The starting design was a nanobody that lay against the N-terminal helix of charged multivesicular body protein 1a from Poales, meeting it with all three CDRs and part of the framework. All structures here were computed, and each outcome reflects a prediction about the interface rather than a measured affinity.

Target sequence: MGNPEKLMAQIFDLKFTSKSLQRQARKCEKEEKEQKLKVKKAIEKGNVDGARIYAENAIRKRTEHMNYLRLASRLDAVVARLDTQAKMQAIGKSMGSIVKSLDSSLATGNLQKMSETMDSFERQFVNMEVSVGLPQAAAHAIPAAKDKEKVDEDDLTRRLAELKARG

Starting nanobody, numbered sequentially rather than by an antibody scheme: EVQLVESGGGLVQPGRSLTLSCAASGFTLSSYFAGWYRQAPGKQRELVAAIKGGLTFYADSVKGRFTISRDNAKNSIYLQMNSLRPEDTALYYCAAFDLRSEYYSYWGQGTQVTVSS

A model of the two together, with the target as the first chain:
Amino acid sequence: MGNPEKLMAQIFDLKFTSKSLQRQARKCEKEEKEQKLKVKKAIEKGNVDGARIYAENAIRKRTEHMNYLRLASRLDAVVARLDTQAKMQAIGKSMGSIVKSLDSSLATGNLQKMSETMDSFERQFVNMEVSVGLPQAAAHAIPAAKDKEKVDEDDLTRRLAELKARG
Amino acid sequence: EVQLVESGGGLVQPGRSLTLSCAASGFTLSSYFAGWYRQAPGKQRELVAAIKGGLTFYADSVKGRFTISRDNAKNSIYLQMNSLRPEDTALYYCAAFDLRSEYYSYWGQGTQVTVSS
């Protein structure tokens, strides 16, 4: 069983990781702006091939920016739901590996590995909520649609269309 | 040998300030999670403040009054406690954890802070 004091420290470390992900997102936004400036300068000089390369770089940085923000949001949602000592202890055996994987993936910028780690963490959280007897009106539902929802750009488009039809 | 040594506790009147110090020897403190815990009589030990890199976190009950800091050259962390209240009375512990493994957790012996008129 995990040490309760170490488990609290691990939960705060996840909060630190979320802040670091947001910082990385801001760095990506700055780099995107730098690439867009290079596109403008390349077009002014008639360098079409260079402009295409800089535009591709800018799109990649925009995607990375969004991915860092999504990861931070997913992490915040899970951490916010660790609101009792029983939930903390139920997930405590895997916390060391989660912390290690997120720290390593953040250090190398491995967005795919971070996403896989979050997938695993979220699954363990769902299993933990079932085992501690939380209300299970929909067995696979995450509490509150906002908190459980993985942001998916295609799904956002569908949901926005549904809201406009109602509104 | 590995140890954490706290100092700076004492008896102080409400509204006054104290600075707690924690010096590490035998290991590099900045490689670990570092934090201050406190335990009042009859209560569970709670995390009061933590520092990692340039980021800090505080318990809600002390936010705005306490400040954690780190001095890597002295291998130490500090807790500046302002506007002390009687409910801050507790034994304060410095802790350093290797959050990536289950094997290394270091605690100081504790330093008593008593806030009373």
């Amino acid at each position: 069983m995990g040490n309760p004091e170490k488990l609290m420290a691990q939960i705060f470390d996840l909060k630190f990781t979320s802040k670091s992900l947001q910082r990385q997102a801001r760095k990506c936004e700055k780099e995107e702006k730098e690439q867009k400036l290079k596109v403008k300068k390349a077009i002014e000089k008639g360098n079409v091939d260079g402009a295409r390369i800089y535009a591709e770089n800018a799109i990649r940085k925009r995607t990375e920016h969004m991915n860092y923000l999504r990861l931070a949001s997913r992490l915040d949602a899970v951490v916010a739901r660790l609101d009792t000592q029983a939930k903390m202890q139920a997930i405590g055996k895997s916390m060391g590996s989660i912390v290690k994987s997120l720290d390593s993936s953040l250090a190398t910028g491995n967005l795919q590995k971070m996403s896989e780690t979050m997938d695993s963490f979220e699954r363990q959280f769902v299993n933990m909520e079932v085992s501690v007897g939380l209300p299970q009106a929909a067995a696979h539902a995450i509490p509150a649609a906002k908190d459980k929802e993985k942001v998916d750009e295609d799904d956002l488009t569908r949901r926005l269309a549904e809201l406009k039809a109602r509104g | 040998e590995v140890q954490l040594v706290e100092s700076g506790g004492g008896l102080v009147q409400p509204g006054r300030s104290l600075t707690l110090s924690c010096a590490a020897s035998g290991f590099t403190l900045s490689s670990y999670f570092a934090g201050w815990y406190r335990q009042a009589p009859g209560k569970q030990r709670e995390l009061v403040a933590a520092i990692k890199g340039g980021l800090t976190f505080y318990a809600d009950s002390v936010k705005g009054r306490f400040t954690i800091s780190r001095d890597n050259a002295k291998n130490s962390i500090y807790l500046q406690m302002n506007s002390l209240r009687p409910e801050d009375t507790a034994l304060y512990y410095c802790a350093a954890f290797d959050l990536r493994s289950e094997y290394y957790s270091y605690w100081g012996q504790g330093t008593q802070v008593t806030v009373s008129s």

Framework residues Y37, R45 and W107 gathered around target E5, while CDR3 covered K6, A9 and Q10. Further along the helix, CDR2 met F12 and F16, and binder K52 formed salt bridges with target D13 and D103. Each design was made from, and compared with, the best so far, termed the reference.

The first design combined F97->M and Y103->R in CDR3. F97 had rested on target E5, K6 and A9, whereas Y103 only grazed K6. The modelled interaction became much weaker, and no reliable pose emerged. Losing a flat ring, or placing a positive charge near K6, may have been responsible.

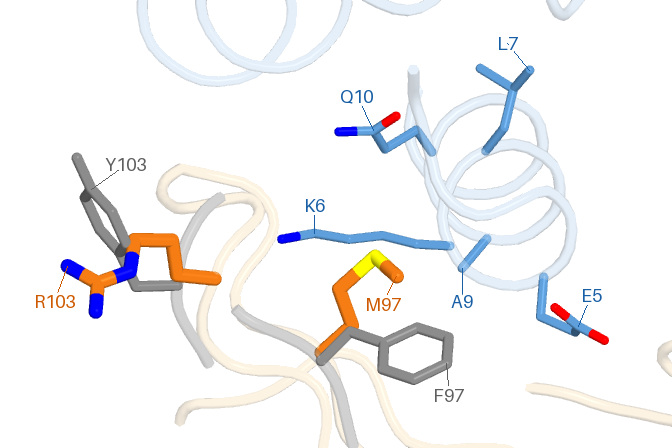
F97->M and Y103->R laid onto the reference pose near target E5, K6, A9 and Q10, with old side chains gray, new ones orange and target residues blue. Each close-up shows one of several predicted models, with close polar atoms joined by dashes; only those that persist from model to model count as bonds in the text.

L99->I and Y104->F also altered CDR3. L99 had touched target A9, Q10 and D13, and Y104 had no lasting contact. The predicted interaction weakened. The pose was uncertain, although isoleucine's branching near the backbone may have fitted poorly.

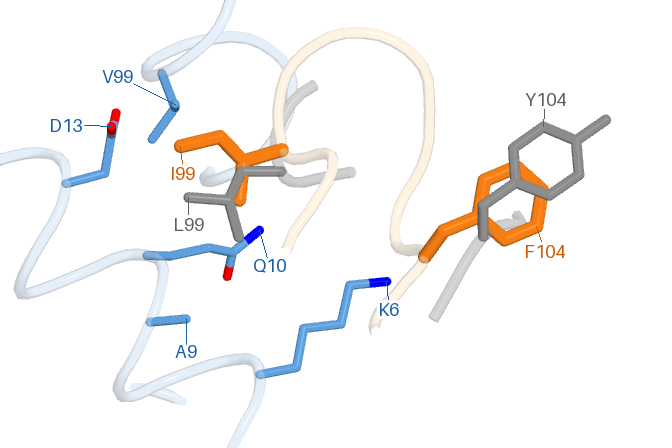
L99->I and Y104->F beside target K6, A9, Q10, D13 and V99.

F33->L changed a CDR1 contact with target A9, and F57->Y added a hydroxyl to a CDR2 ring lying on F12, K15, F16 and K19. A far weaker modelled interaction resulted. The nanobody could not be placed with confidence, leaving the cause unresolved.

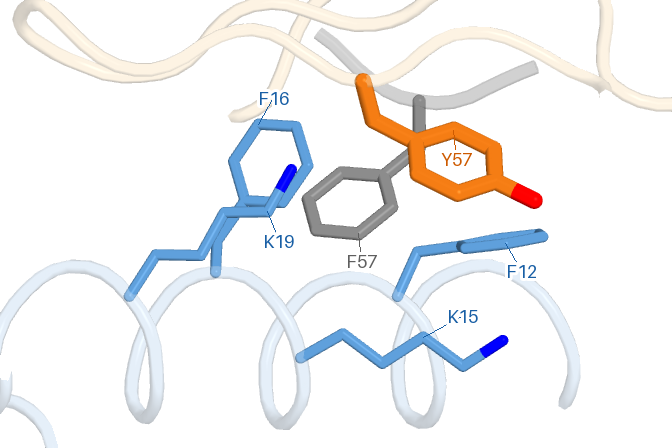
F57->Y beside target F12, K15, F16 and K19.

F57->A removed that same ring, while S105->E replaced a CDR3 serine that brushed target K6. The modelled interaction grew stronger, and this design became the reference. A57 still touched F12 and F16, E105 hydrogen-bonded to N3, and binder F33 and A50 gained contact with F12, although R100 lost its salt bridge to target D103. The smaller residue may have let the helix settle closer, but the new hydrogen bond could also have contributed.

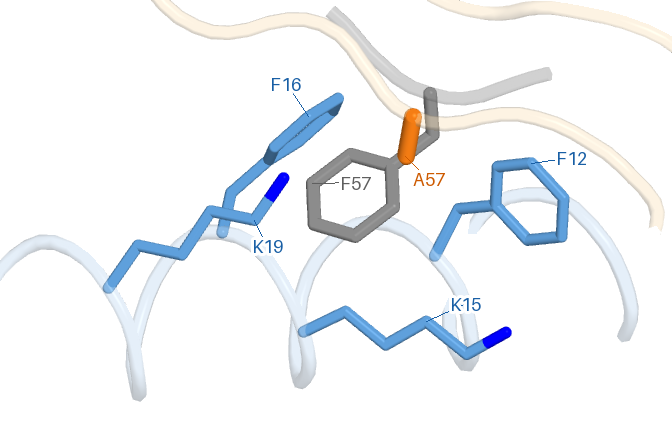
F57->A beside target F12, K15, F16 and K19.

F33->L was then paired with L99->V. F33 now lay on target A9, F12 and F16, and L99 on A9, Q10 and D13. The pair weakened the computed interaction. Valine kept those partners and added target V99, but L33 missed F16, and framework contacts with E5 and Q85 were lost, suggesting a shifted binder.

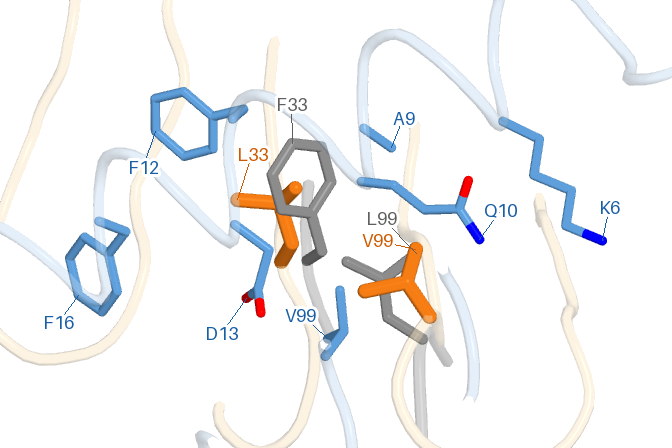
L99->V and F33->L near target A9, Q10, F12, D13, F16 and V99.

Y58->I replaced a CDR2 residue that scarcely met target F12, and F97->T removed the ring over E5 and A9. Predicted strength fell sharply, with no dependable pose. Threonine was plausibly too small and polar to cover A9.

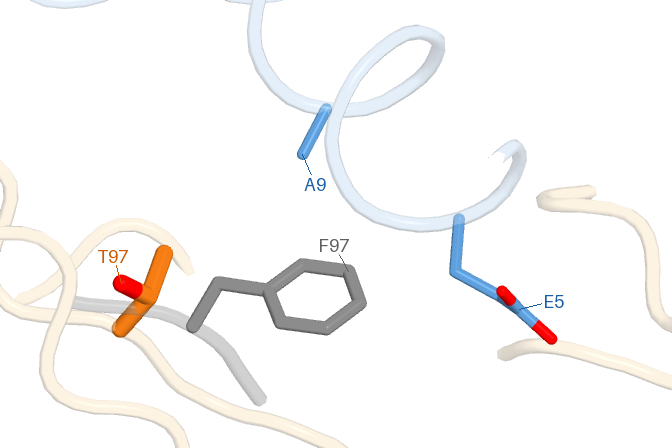
F97->T beside target E5 and A9.

F33->H put a polar ring where phenylalanine touched target A9, F12 and F16, and A59->Y enlarged a residue at the margin of F12. The modelled interaction was weaker. Both positions kept their partners, but binder Q44 lost its hydrogen bond to Q85 and K52 its packing against D13. Histidine perhaps suited this nonpolar patch less well.

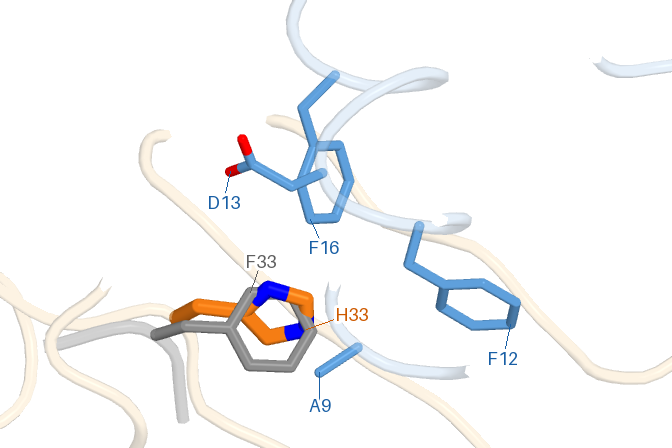
F33->H beside target A9, F12, D13 and F16.

F33->G and F97->L removed two rings that together spanned target E5, A9, F12 and F16. The interaction was modelled as much weaker, and no convincing placement was found. Glycine probably left a gap, and leucine could not supply a flat aromatic face.

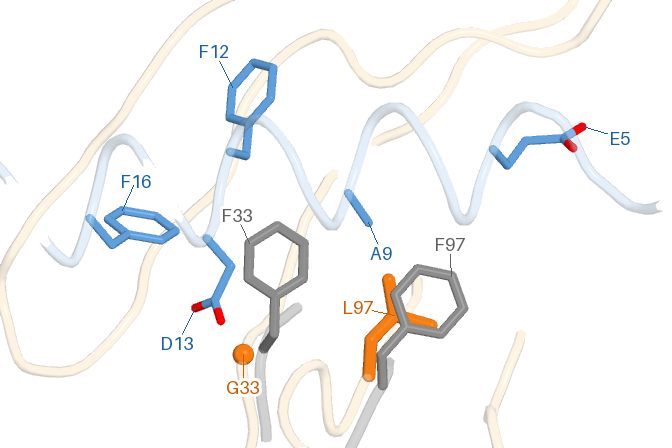
F33->G and F97->L beside target E5, A9, F12, D13 and F16.

K52->T removed the lysine bridging target D13 and D103, while Y58->L changed the marginal contact with F12. These mutations greatly weakened the predicted interaction. T52 retained only F16, L58 made no stable contact, and binder F33 drew away from F12 and F16. Leaving both acidic residues without the lysine's charge was the likeliest cost.

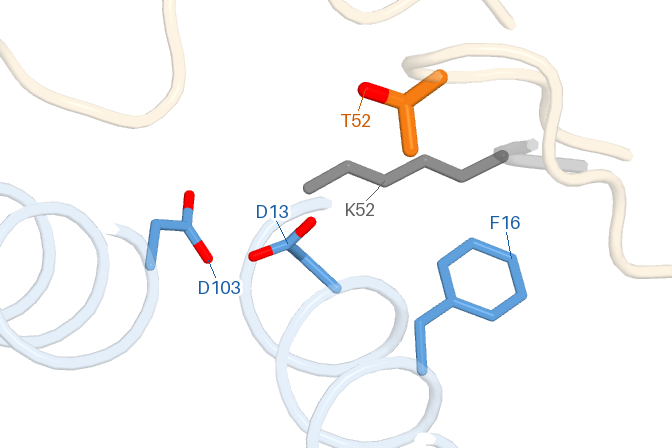
K52->T beside target D13, F16 and D103.

A50->V and L55->I introduced beta-branched residues into CDR2, where A50 touched target F12 and F16 and L55 touched F16. The computed interaction proved far weaker. No trustworthy pose was obtained, so crowding around these rings remained only a possibility.

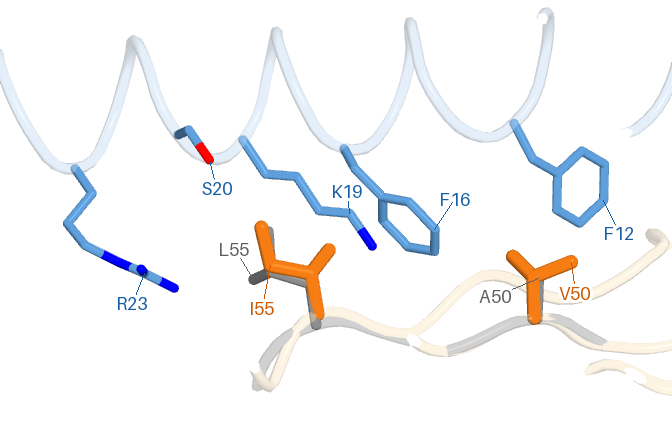
L55->I and A50->V laid onto the reference pose near target F12, F16, K19, S20 and R23.

L99->N and R100->W exchanged the leucine over target A9, Q10 and D13 and an arginine that skimmed target K100. The modelled interaction lost strength. W100 reached Q10, D13 and G96 and hydrogen-bonded to D13, but N99 disengaged. The new ring apparently did not make up for the leucine's nonpolar packing.

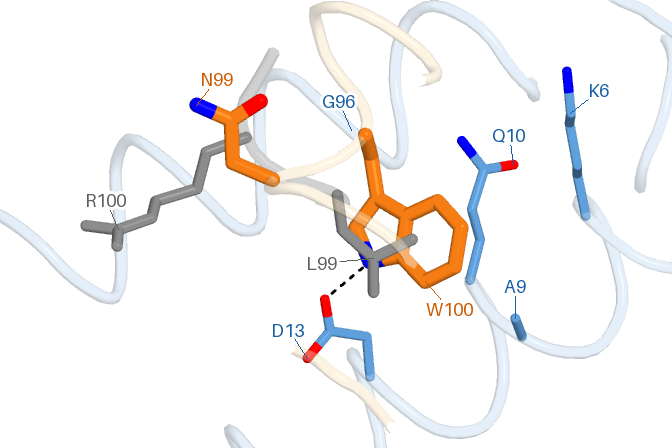
R100->W and L99->N near target A9, Q10, D13 and G96, with the old binder laid onto the new pose.

F33->L was next combined with Y103->W. The phenylalanine had covered target A9, F12 and F16, and the tyrosine had hardly reached K6. The predicted interaction strengthened, and both mutations entered the reference. L33 lay on D13 and F16, while W103 spread across K6, A9, Q10 and D13, taking over A9 and Q10 from binder L99. Because F33->L had also appeared in designs predicted to be weaker, the broad indole seemed the likelier contributor, though it was never tested alone.

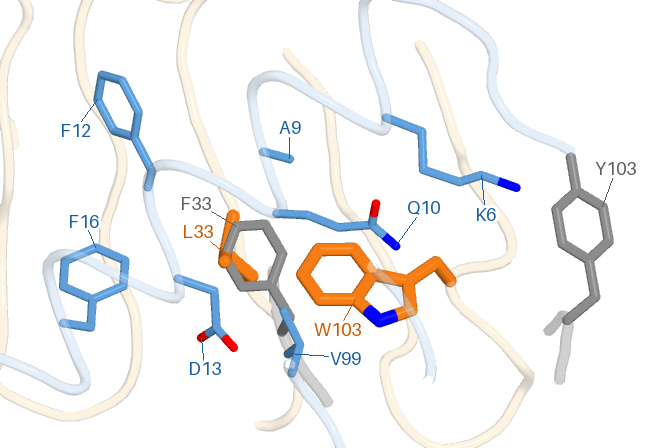
F33->L and Y103->W near target K6, A9, Q10, F12, D13 and F16.

G54->D and Y58->E added acidic groups to CDR2, at a glycine with no regular partner and a tyrosine that grazed target F12 and K15. A stronger modelled interaction made this the new reference. D54 formed a salt bridge with target R23, whereas E58 stayed peripheral, so the added charge pair offered the simplest explanation.

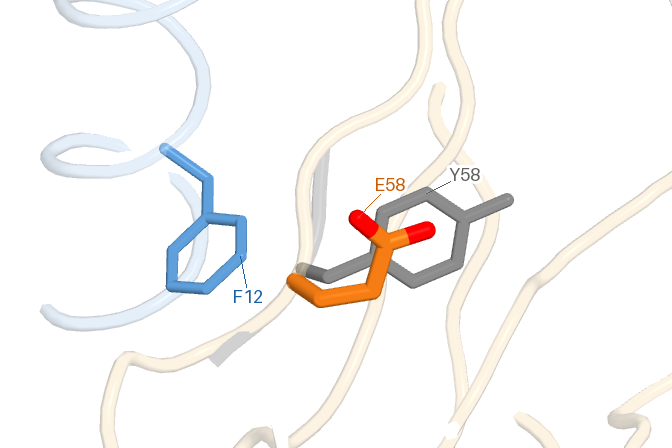
Y58->E beside target F12.

L33->I and K52->N altered two residues lying on target D13 and F16, the lysine also pairing with D103. The computed interaction weakened greatly. I33 kept only D13, N52 kept only F16, and binder W103 lost A9 and D13. As with threonine at position 52, both salt bridges vanished, again implicating the missing charge.

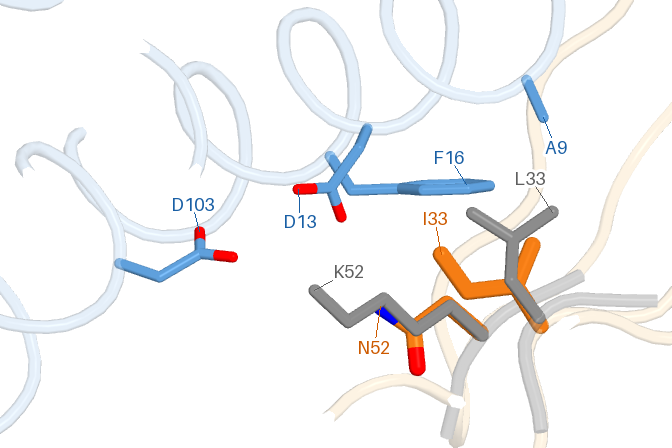
K52->N and L33->I beside target A9, D13, F16 and D103.

T56->S trimmed a CDR2 residue whose backbone hydrogen-bonded to target K19, and F97->Y extended the ring on K6 and A9. The modelled interaction was essentially unchanged, and the reference was kept. Both positions held their contacts, and binder W103 gained a backbone hydrogen bond to K6. Presumably the backbone bond needed no methyl group, and tyrosine preserved the useful ring.

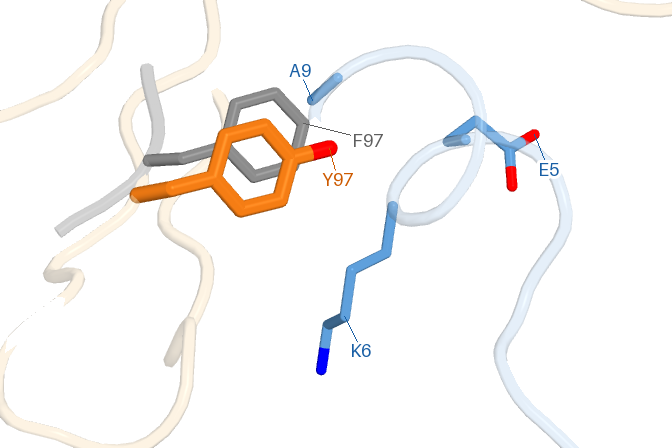
F97->Y beside target E5, K6 and A9.

L55->I and F97->M changed the leucine on target F16 and K19 and the ring on K6 and A9. Predicted strength declined. I55 additionally reached S20 and R23, and M97 touched E5 and A9, but binder W103 lost A9 and Q10. Disturbed CDR3 packing may have outweighed the wider reach of CDR2.

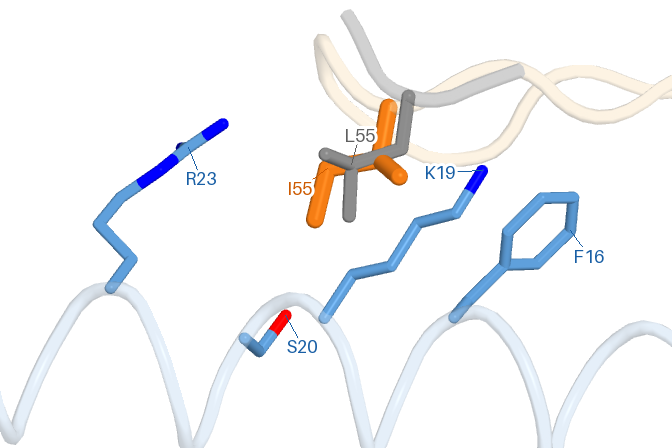
L55->I beside target F16, K19, S20 and R23.

A50->I and A57->I enlarged the two alanines facing target F12 and F16. The modelled interaction came out weaker. I50 added A9 and I57 added K15 and K19, while binder L33 lost D13, L47 lost A9 and Q44 lost Q85. The extra bulk probably displaced the helix, consistent with the other designs carrying larger residues here.

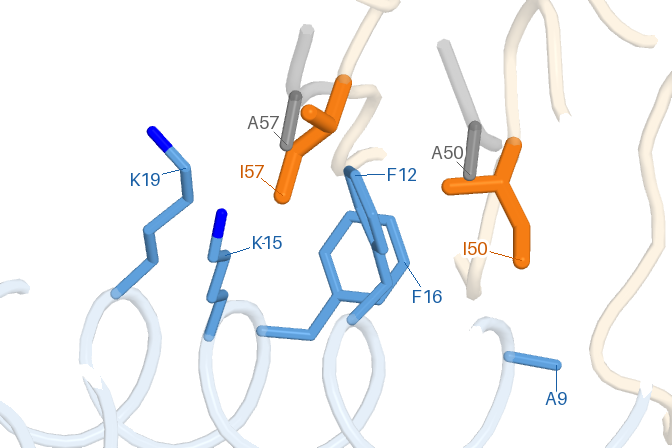
A57->I and A50->I beside target A9, F12, K15, F16 and K19.

The best design overall carried F33->L, G54->D, F57->A, Y58->E, Y103->W and S105->E. Its interface was confidently modelled, and its predicted interaction was far stronger than that of the starting design.

Final sequence: EVQLVESGGGLVQPGRSLTLSCAASGFTLSSYLAGWYRQAPGKQRELVAAIKGDLTAEADSVKGRFTISRDNAKNSIYLQMNSLRPEDTALYYCAAFDLRSEWYEYWGQGTQVTVSS

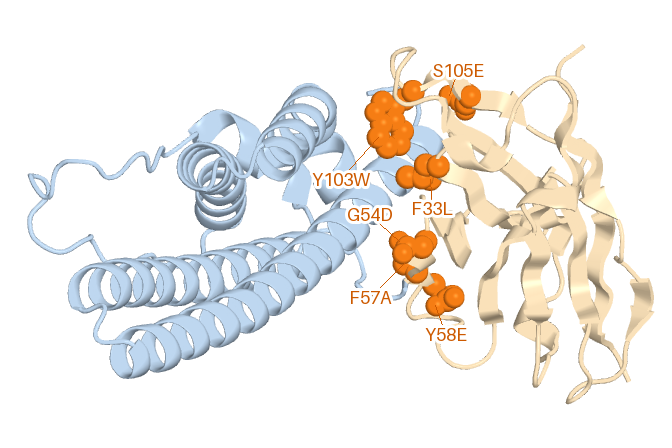
The final complex, with the target pale blue, the nanobody pale orange and side chains that differ from the start as orange spheres.

Because mutations came in pairs, the preferences of single positions remained inferences. The predictions favored aromatic residues over target K6 and A9, with phenylalanine or tyrosine at binder position 97 and tryptophan at 103. Opposite the target's own rings, F12 and F16, they favored alanines at 50 and 57, flanked by leucines at 33 and 55. Polar pairs completed the interface: binder K52 with target D13 and D103, D54 with R23, and E105 with N3, alongside framework contacts with E5 and Q85. The predictions disfavored designs that removed the charge at 52 or the ring at 97, enlarged 50 or 57, or replaced the leucines at 55 and 99, even when the substitutes touched more of the target.